# Mutating a minibinder against a phage Dps protein

The target was the Dps DNA-binding ferritin-like protein from an uncultured Caudovirales phage.

Target sequence: MEQLQKAAKVAFASEFTFYLKAHFFHWNVEGINFQELHALFDTINSEVYSAIDPFAEKIRALGAYAPGSNSRFSVLSQINDETSVKPAEAMVAELLQDSDNMVKVLKRVYDMAEVAGEHGFSNFLAERMDAHRKHSWQLRATSK

Starting binder sequence: HLSEEDKAYLEFAERSERAAERFEAQFERQTGGGPLDEEQEAIDDLLFILADATEQLREAVYNGESESWKRTLAQQIANTIRKLTALLNQ

Computed backbone of the complex, before any changes:
Amino acid sequence: MEQLQKAAKVAFASEFTFYLKAHFFHWNVEGINFQELHALFDTINSEVYSAIDPFAEKIRALGAYAPGSNSRFSVLSQINDETSVKPAEAMVAELLQDSDNMVKVLKRVYDMAEVAGEHGFSNFLAERMDAHRKHSWQLRATSK
Amino acid sequence: HLSEEDKAYLEFAERSERAAERFEAQFERQTGGGPLDEEQEAIDDLLFILADATEQLREAVYNGESESWKRTLAQQIANTIRKLTALLNQ
Repeated sequence: MEQLQKAAKVAFASEFTFYLKAHFFHWNVEGINFQELHALFDTINSEVYSAIDPFAEKIRALGAYAPGSNSRFSVLSQINDETSVKPAEAMVAELLQDSDNMVKVLKRVYDMAEVAGEHGFSNFLAERMDAHRKHSWQLRATSK
Repeated sequence: HLSEEDKAYLEFAERSERAAERFEAQFERQTGGGPLDEEQEAIDDLLFILADATEQLREAVYNGESESWKRTLAQQIANTIRKLTALLNQ
């Protein structure tokens, strides 16, 4: 249980970091494809943000406190923070890489939840993986 | 069948595991297994991340995961070691 709780916090922090990066790119994207990229990044960041509160509540249901500070997210996240505005093509490539990595981060927690018999939590994690598979598909299609 | 790059990742994971063992022993000596304050909780989080990311890197090598994912895990391990070094050697 303790290892599952810690892994869940890592995935939670990673989701929050991904959300913030997608939102940051939504604010700052430029170029000929601005309209569609602005909308795509908004769709992605909004979907991920909508999962943050439910994810924190799952951590509470496991018997742990959810992390809720920038310093703790920086320690825990497997998604790298982004501090630079970059060309639109690079934004798409970075989010695609991060979304593919999020599936792996979530899979780690999913496997631990299954071993622990936490099937409600593993179901939630499977939904998160599916959401990121969709983000990856749309980002990959956009990068072609 | 392991590439030279994969062998290098496994050697790195081995060094990381030895570092994790040293950090864990040092942390146990400093806390005595008692209640943790806020800074000690952060160190405990980093110890978990180091051990788990090291295990994930080994699995990624043996499962034939992408170079990108293996590089991400290696970067996380290196960053975690740097943070633990700073916090435990103050």

Nothing was measured at the bench; every structure and every effect on binding described here came from computational prediction.

## 1. S68->L

The binder mutation S68->L was predicted to be tolerated, with little change in binding. In the parent, the starting design, S68 lay in helix 3 and made a hydrogen bond to the target's Q97. Leucine has no side-chain hydroxyl to make that bond, and it only grazed Q97. Since the loss cost so little, this hydrogen bond probably contributed little to the interface. The parent was retained.

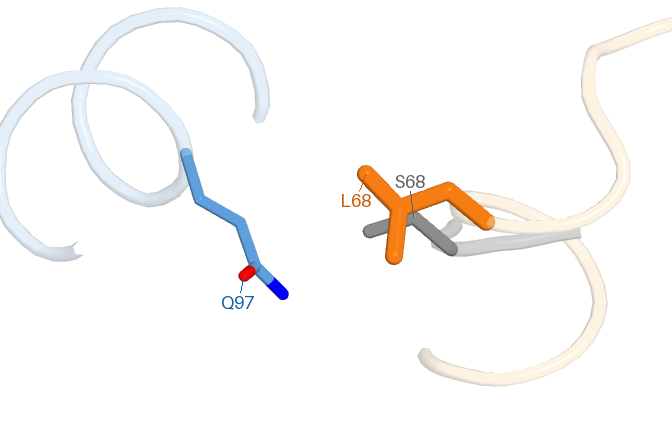
Close-up of S68->L beside the target's Q97, with the old side chain in gray, the new one in orange and target residues in blue. Dashes in these pictures mark polar contacts in a single prediction; the text follows the consensus of the predictions, so the two can differ.

## 2. W69->Y

The candidate carrying W69->Y scored below the parent. From helix 3 of the binder, W69 had rested against the target's N101 and K104. Tyrosine kept the contact with K104 but not with N101, and the binder's Q76 also lost its packing against the target's Q78. Aromatic character alone therefore seemed insufficient here, with the broader double ring of tryptophan covering more of the target helix. The binder kept W69.

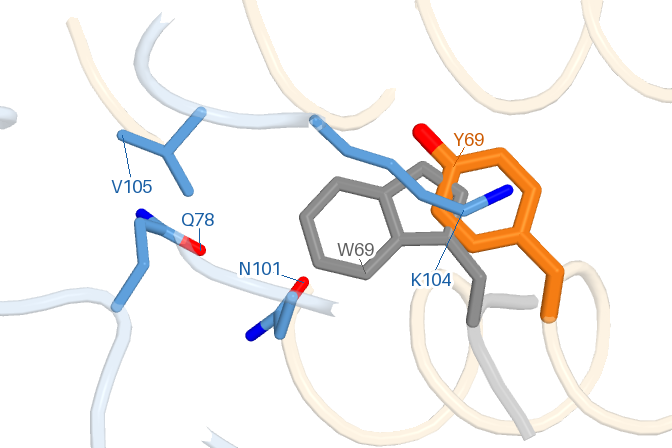
W69->Y shown with the target's Q78, N101, K104 and V105.

## 3. Q56->L

Q56->L, in helix 2 of the binder, was predicted to weaken binding. Both glutamine and leucine lay against the target's R108, so that contact survived. Elsewhere, the binder's S68 settled against the target's Q97, and the binder's Q75 gained a hydrogen bond to the target's N80.

The contacts did not explain the decline. One possibility was that a polar amide suited the charged surroundings of R108 better than a purely nonpolar side chain. The mutation was dropped.

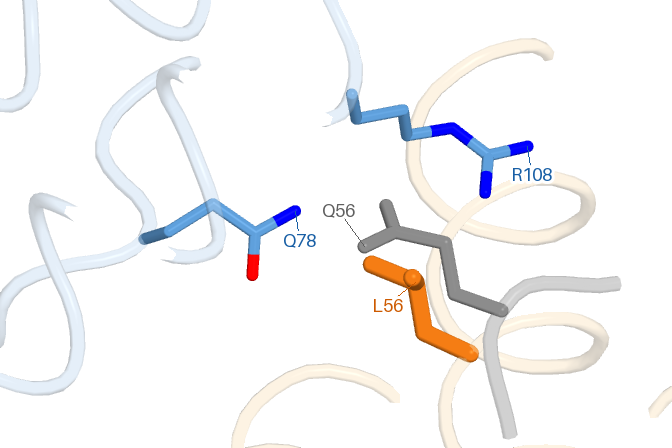
Q56->L shown with the target's Q78 and R108.

## 4. L73->F

The calculation disfavored L73->F. In helix 3 of the binder, L73 had made only marginal contact with the target's Q78. The larger phenylalanine pressed against that residue, and the binder's W69 gained a contact with the target's V105.

In exchange, the binder's Q76 lost both its hydrogen bond and its packing with Q78, while the binder's D45 drew away from the target's L76. The ring appeared to have won its contact by displacing more useful ones, a common risk when a side chain is enlarged beside an established interaction. L73 stayed.

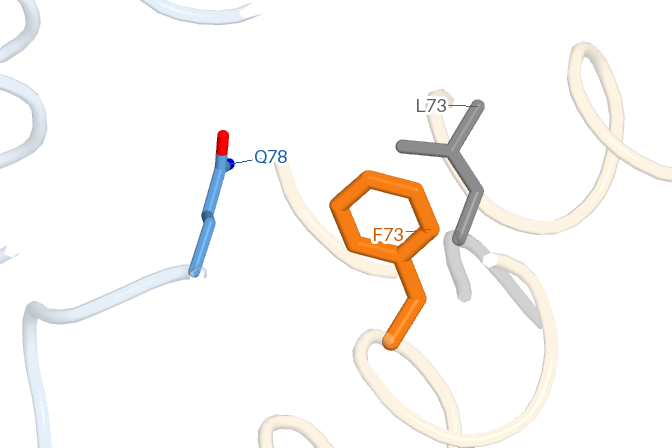
L73->F shown next to the target's Q78.

## 5. D45->E

With D45->E, predicted binding was essentially unchanged. In helix 2 of the binder, D45 had formed a salt bridge with the target's R72 and touched the target's L76. Glutamate, longer by one methylene group, kept the bridge to R72 and reached the target's K9 as well, but gave up the contact with L76. The gain and the loss may have cancelled, and the parent was not replaced.

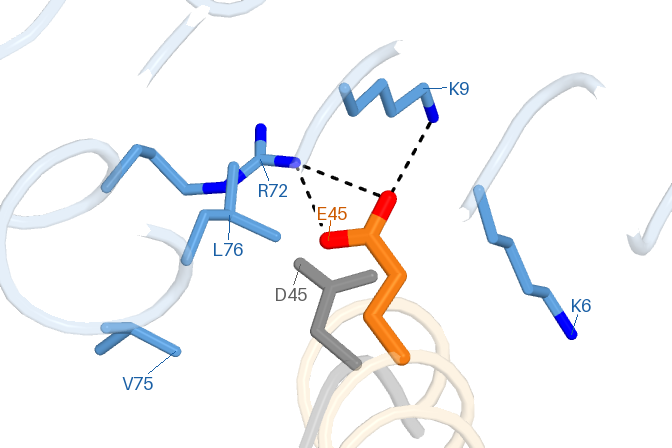
D45->E shown among the target's K6, K9, R72, V75 and L76.

## 6. Q76->P

Q76->P was predicted to be severely damaging. The binder's Q76, in helix 3, had both hydrogen-bonded to the target's Q78 and lain against it, whereas proline made no lasting contact with the target. New contacts arose elsewhere, joining the binder's W69, T72 and Q75 to the target's V105, N101 and N80 respectively, but they did not compensate.

Proline also lacks the backbone amide hydrogen that helical hydrogen bonding requires. The mutation probably strained helix 3 in addition to removing its link to Q78, and it was discarded.

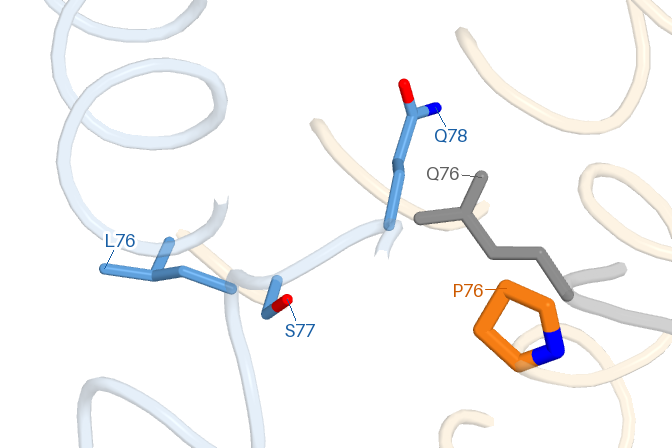
The binder mutation Q76->P shown with the target's L76, S77 and Q78.

## 7. F48->I

Predicted binding was far weaker with F48->I. In the parent, the ring of F48 extended from helix 2 and lay across Q3, K6 and A7, on a helix near the target's N terminus. With isoleucine, the calculation could not place the binder reliably on the target, so no new contacts could be assigned. Isoleucine is hydrophobic but shorter and branched close to the backbone, and it presumably could not cover the same surface as a flat ring. The binder kept F48.

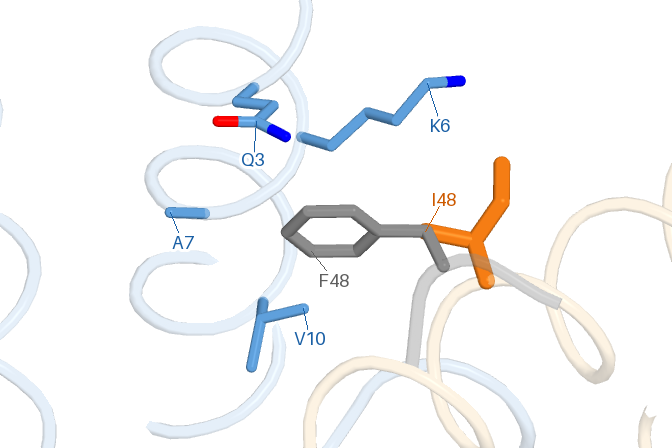
F48->I shown with the target's Q3, K6, A7 and V10.

## 8. F48->T

The F48->T candidate scored far below the parent. Threonine still touched the target's K6, but the contacts with Q3 and A7 disappeared. The binder's D52 gained packing against the target's R108, and the binder's D44 was no longer close to the like-charged E2 of the target, yet neither change made up the loss. A small, partly polar side chain apparently left too much of the patch uncovered. This mutation was not carried forward.

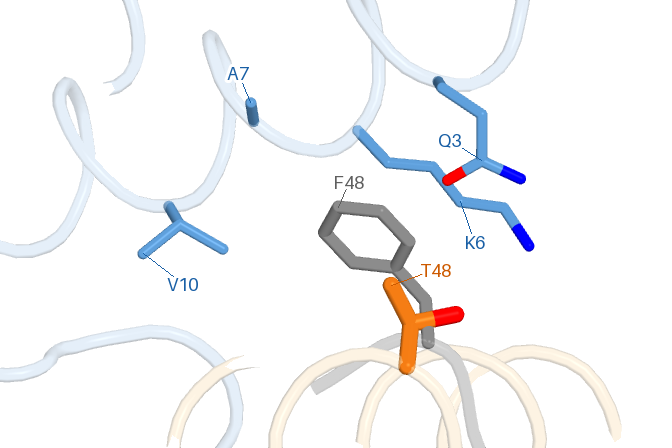
F48->T shown against the target's Q3, K6, A7 and V10.

## 9. D44->E

D44->E scored about level with the parent. In helix 2 of the binder, D44 had a mixed environment, forming a salt bridge with the target's K6 while sitting near the negative charge of the target's E2. Glutamate reproduced both the attraction and the potential repulsion. Lengthening the side chain thus seemed to leave the electrostatic balance where it had been, and D44 was retained.

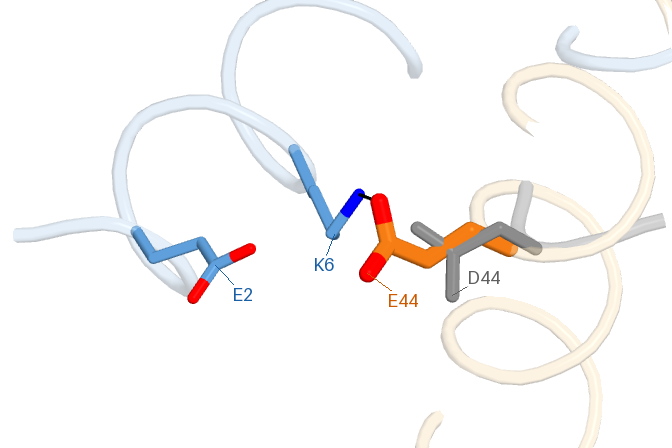
D44->E shown with the target's E2 and K6.

## 10. F48->L

The calculation strongly disfavored F48->L. The binder's phenylalanine had spanned the target's Q3, K6 and A7, but with leucine no dependable model of the complex emerged. Leucine is often a conservative replacement for phenylalanine, and it lacks the branching next to the backbone found in isoleucine and threonine. That branching therefore could not explain all the losses at this position. The more likely common cause was removal of the large, flat ring, and F48 remained in place.

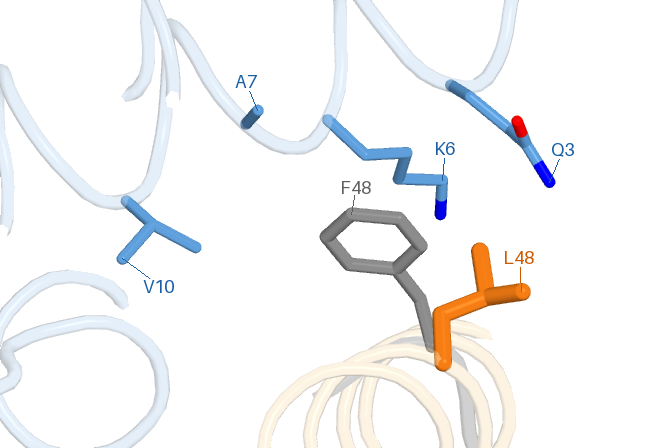
F48->L shown beside the target's Q3, K6, A7 and V10.

## 11. E59->W

E59->W was predicted to weaken binding greatly. E59 was one of the acidic residues along the binder's helix 2, together with D52 and E55, that formed salt bridges with the target's R108. Tryptophan removed the charge and found no stable contact in return. A new salt bridge between the binder's E41 and the target's R72 did not offset this.

The lost charge pairing was a plausible cause, although this candidate could not separate it from the effect of introducing a bulky ring. The parent was kept.

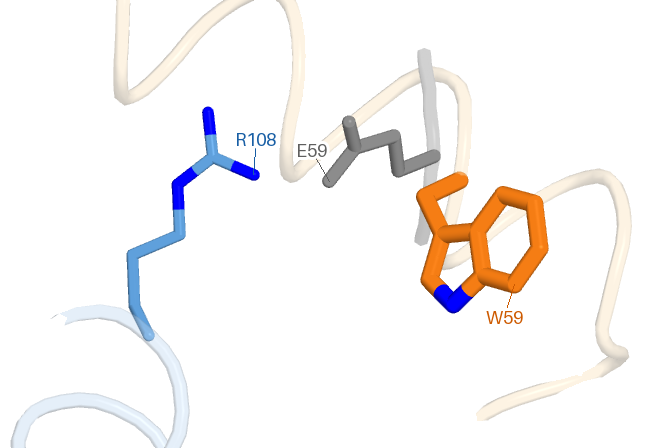
E59->W shown near the target's R108.

## 12. W69->S

The mutation W69->S was predicted to be highly damaging. It removed the binder's ring that had lain against the target's N101 and K104, and the binder's position on the target became too uncertain for contacts to be read. Together with the tyrosine candidate, this suggested a dependence on side-chain size: a smaller ring was plainly worse, and no ring was far worse. W69 was again retained.

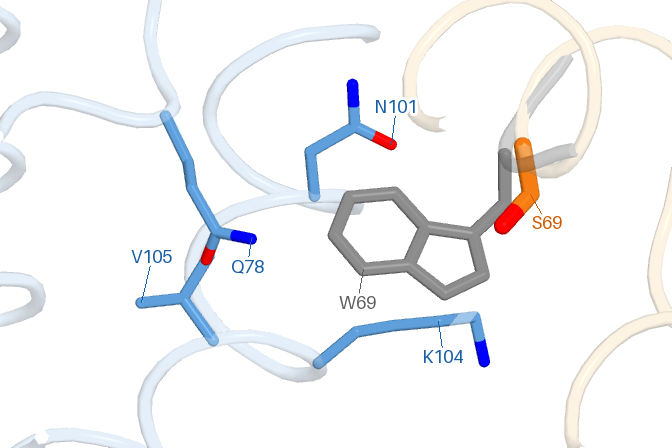
W69->S, with the variant overlaid on the parent's pose, shown with the target's Q78, N101, K104 and V105.

## 13. D52->N

D52->N made no appreciable difference to predicted binding. In helix 2 of the binder, the salt bridge from D52 to the target's R108 became a hydrogen bond from the neutral asparagine. The binder also gained packing of F48 against the target's V10 and of E55 against R108, along with a hydrogen bond from its Q56 to the target's Q78.

The charge at position 52 seemed dispensable, perhaps because a polar contact survived and the binder's E55 and E59 still paired with R108. With no clear advantage, the mutation was not adopted.

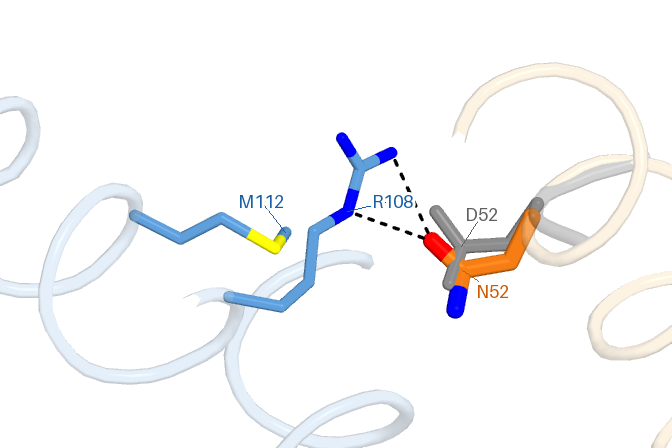
D52->N shown with the target's R108 and M112.

## 14. Q76->W

Q76->W was predicted to strengthen binding. Like the glutamine it replaced in the binder's helix 3, tryptophan lay against the target's Q78. It also made a hydrogen bond to the backbone of that loop residue and extended to the target's V105.

Tryptophan combines a broad nonpolar face with a ring NH that can donate a hydrogen bond, which probably suited a site where exposed loop backbone lay next to a valine. Unlike proline, it kept the link to Q78 and was compatible with a helix. This candidate became the parent.

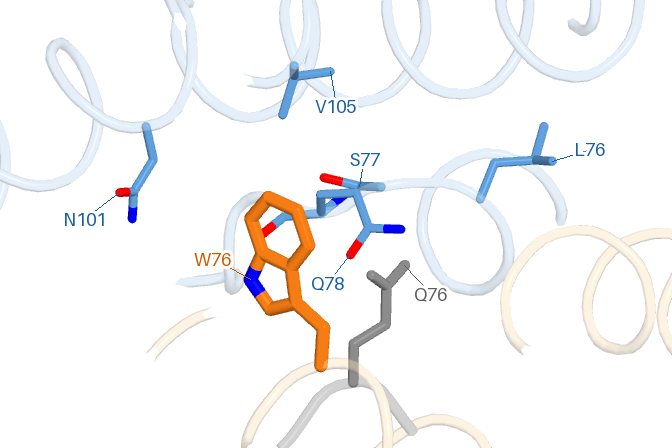
The binder mutation Q76->W shown with the target's L76, S77, Q78, N101 and V105.

## 15. A53->N

Adding A53->N gave a candidate that scored above the new parent. A53, in helix 2 of the binder, had made no persistent contact with the target. The longer, polar asparagine reached the target's Q78 and formed a hydrogen bond with it. The gain likely came from putting an unused position to work, so that Q78 was held from helix 2 as well as from helix 3. The mutation was carried forward alongside Q76->W.

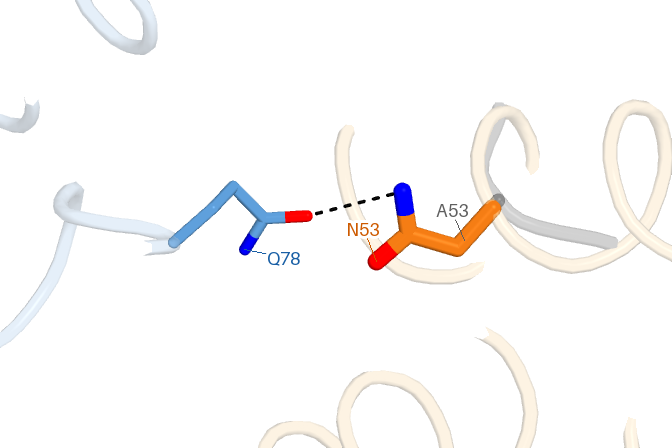
A53->N shown next to the target's Q78.

## 16. F12->Q

F12->Q was predicted to be tolerated, with neither a clear gain nor a clear loss. Position 12 lay in helix 1 of the binder, and neither phenylalanine nor glutamine engaged the target from there. The contrast with the binder's F48 suggested that the value of an aromatic ring depended on the surface it faced. The parent was left unchanged.

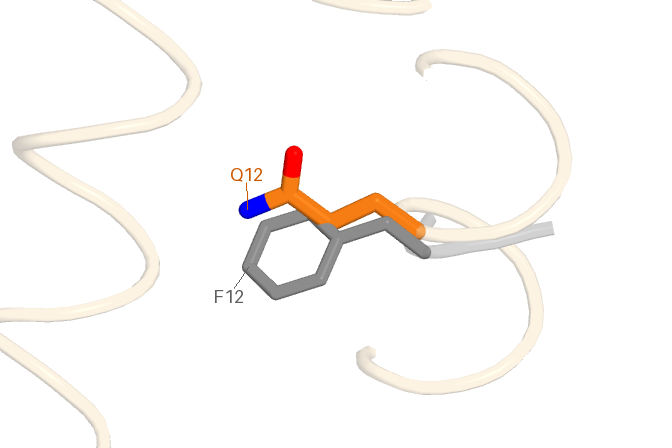
F12->Q in the binder, with no target residue near enough to be drawn.

## 17. K83->I

Predicted binding stayed about the same with K83->I. In the parent, K83 reached from the binder's helix 3 to make hydrogen bonds with the backbone of the target's S74 and V75. Isoleucine could not form them and made no regular contact with the target. Bonds from a flexible lysine may add little when water can satisfy the same groups, which would account for the small effect. K83 was retained.

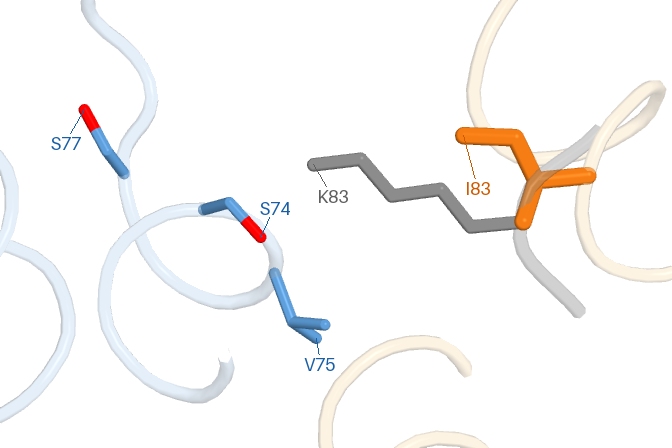
K83->I shown with the target's S74, V75 and S77.

## 18. T31->L

The calculation favored T31->L over the parent. Position 31 lay in the loop between the binder's helices 1 and 2, and neither threonine nor leucine made a sustained contact with the target. The visible change occurred at the binder's E41, which now rested against the target's R72 and formed a salt bridge with it.

Leucine may have altered the loop and the start of helix 2, but the contacts did not show how. The E41 salt bridge had also appeared with E59->W, so it was no guarantee of improvement. T31->L was kept.

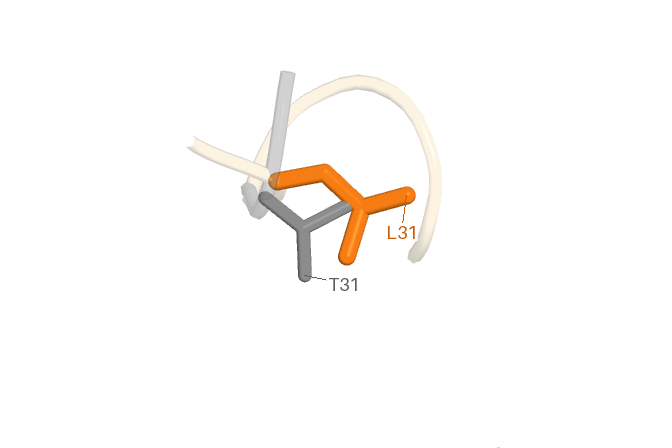
T31->L in the binder, with no target residue close enough to appear.

## The resulting design

The best design combined T31->L/A53->N/Q76->W. It scored far above the starting binder, and its interface was predicted with confidence.

Final binder sequence: HLSEEDKAYLEFAERSERAAERFEAQFERQLGGGPLDEEQEAIDDLLFILADNTEQLREAVYNGESESWKRTLAQWIANTIRKLTALLNQ

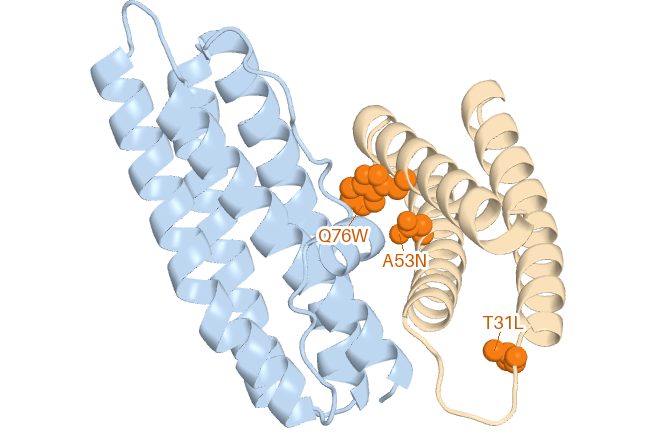
The whole final complex, with the target in pale blue, the binder in pale orange and the side chains that differ from the start as orange spheres.

## What the predictions favored at this target

The predictions favored large aromatic side chains at three binder positions. F48 covered the target's Q3, K6 and A7, and no smaller replacement tried was tolerated. W69 lay against the target's K104. W76 hydrogen-bonded to the backbone of the target's Q78 and, in the final model, contacted N101 and V105 as well. Beside it, a polar N53 supplied another hydrogen bond to Q78. The binder's A42, L46 and I49 met the target's nonpolar V75, L76 and V10, although these positions were not varied.

Around this core, acidic binder residues matched the target's basic ones: E41 and D45 with R72, D44 with K6, E65 with K104, and D52, E55 and E59 with R108. Either acid served at binder positions 44 and 45, and asparagine served at 52. The hydrogen bonds from the binder's S68 and K83 appeared expendable, while leucine at loop position 31 seemed to help indirectly.

The calculation disfavored shrinking the binder's F48 or W69, placing proline at 76, crowding the target's Q78 with phenylalanine at 73, and replacing the binder's polar Q56 or E59 with leucine or tryptophan, respectively, beside the target's R108.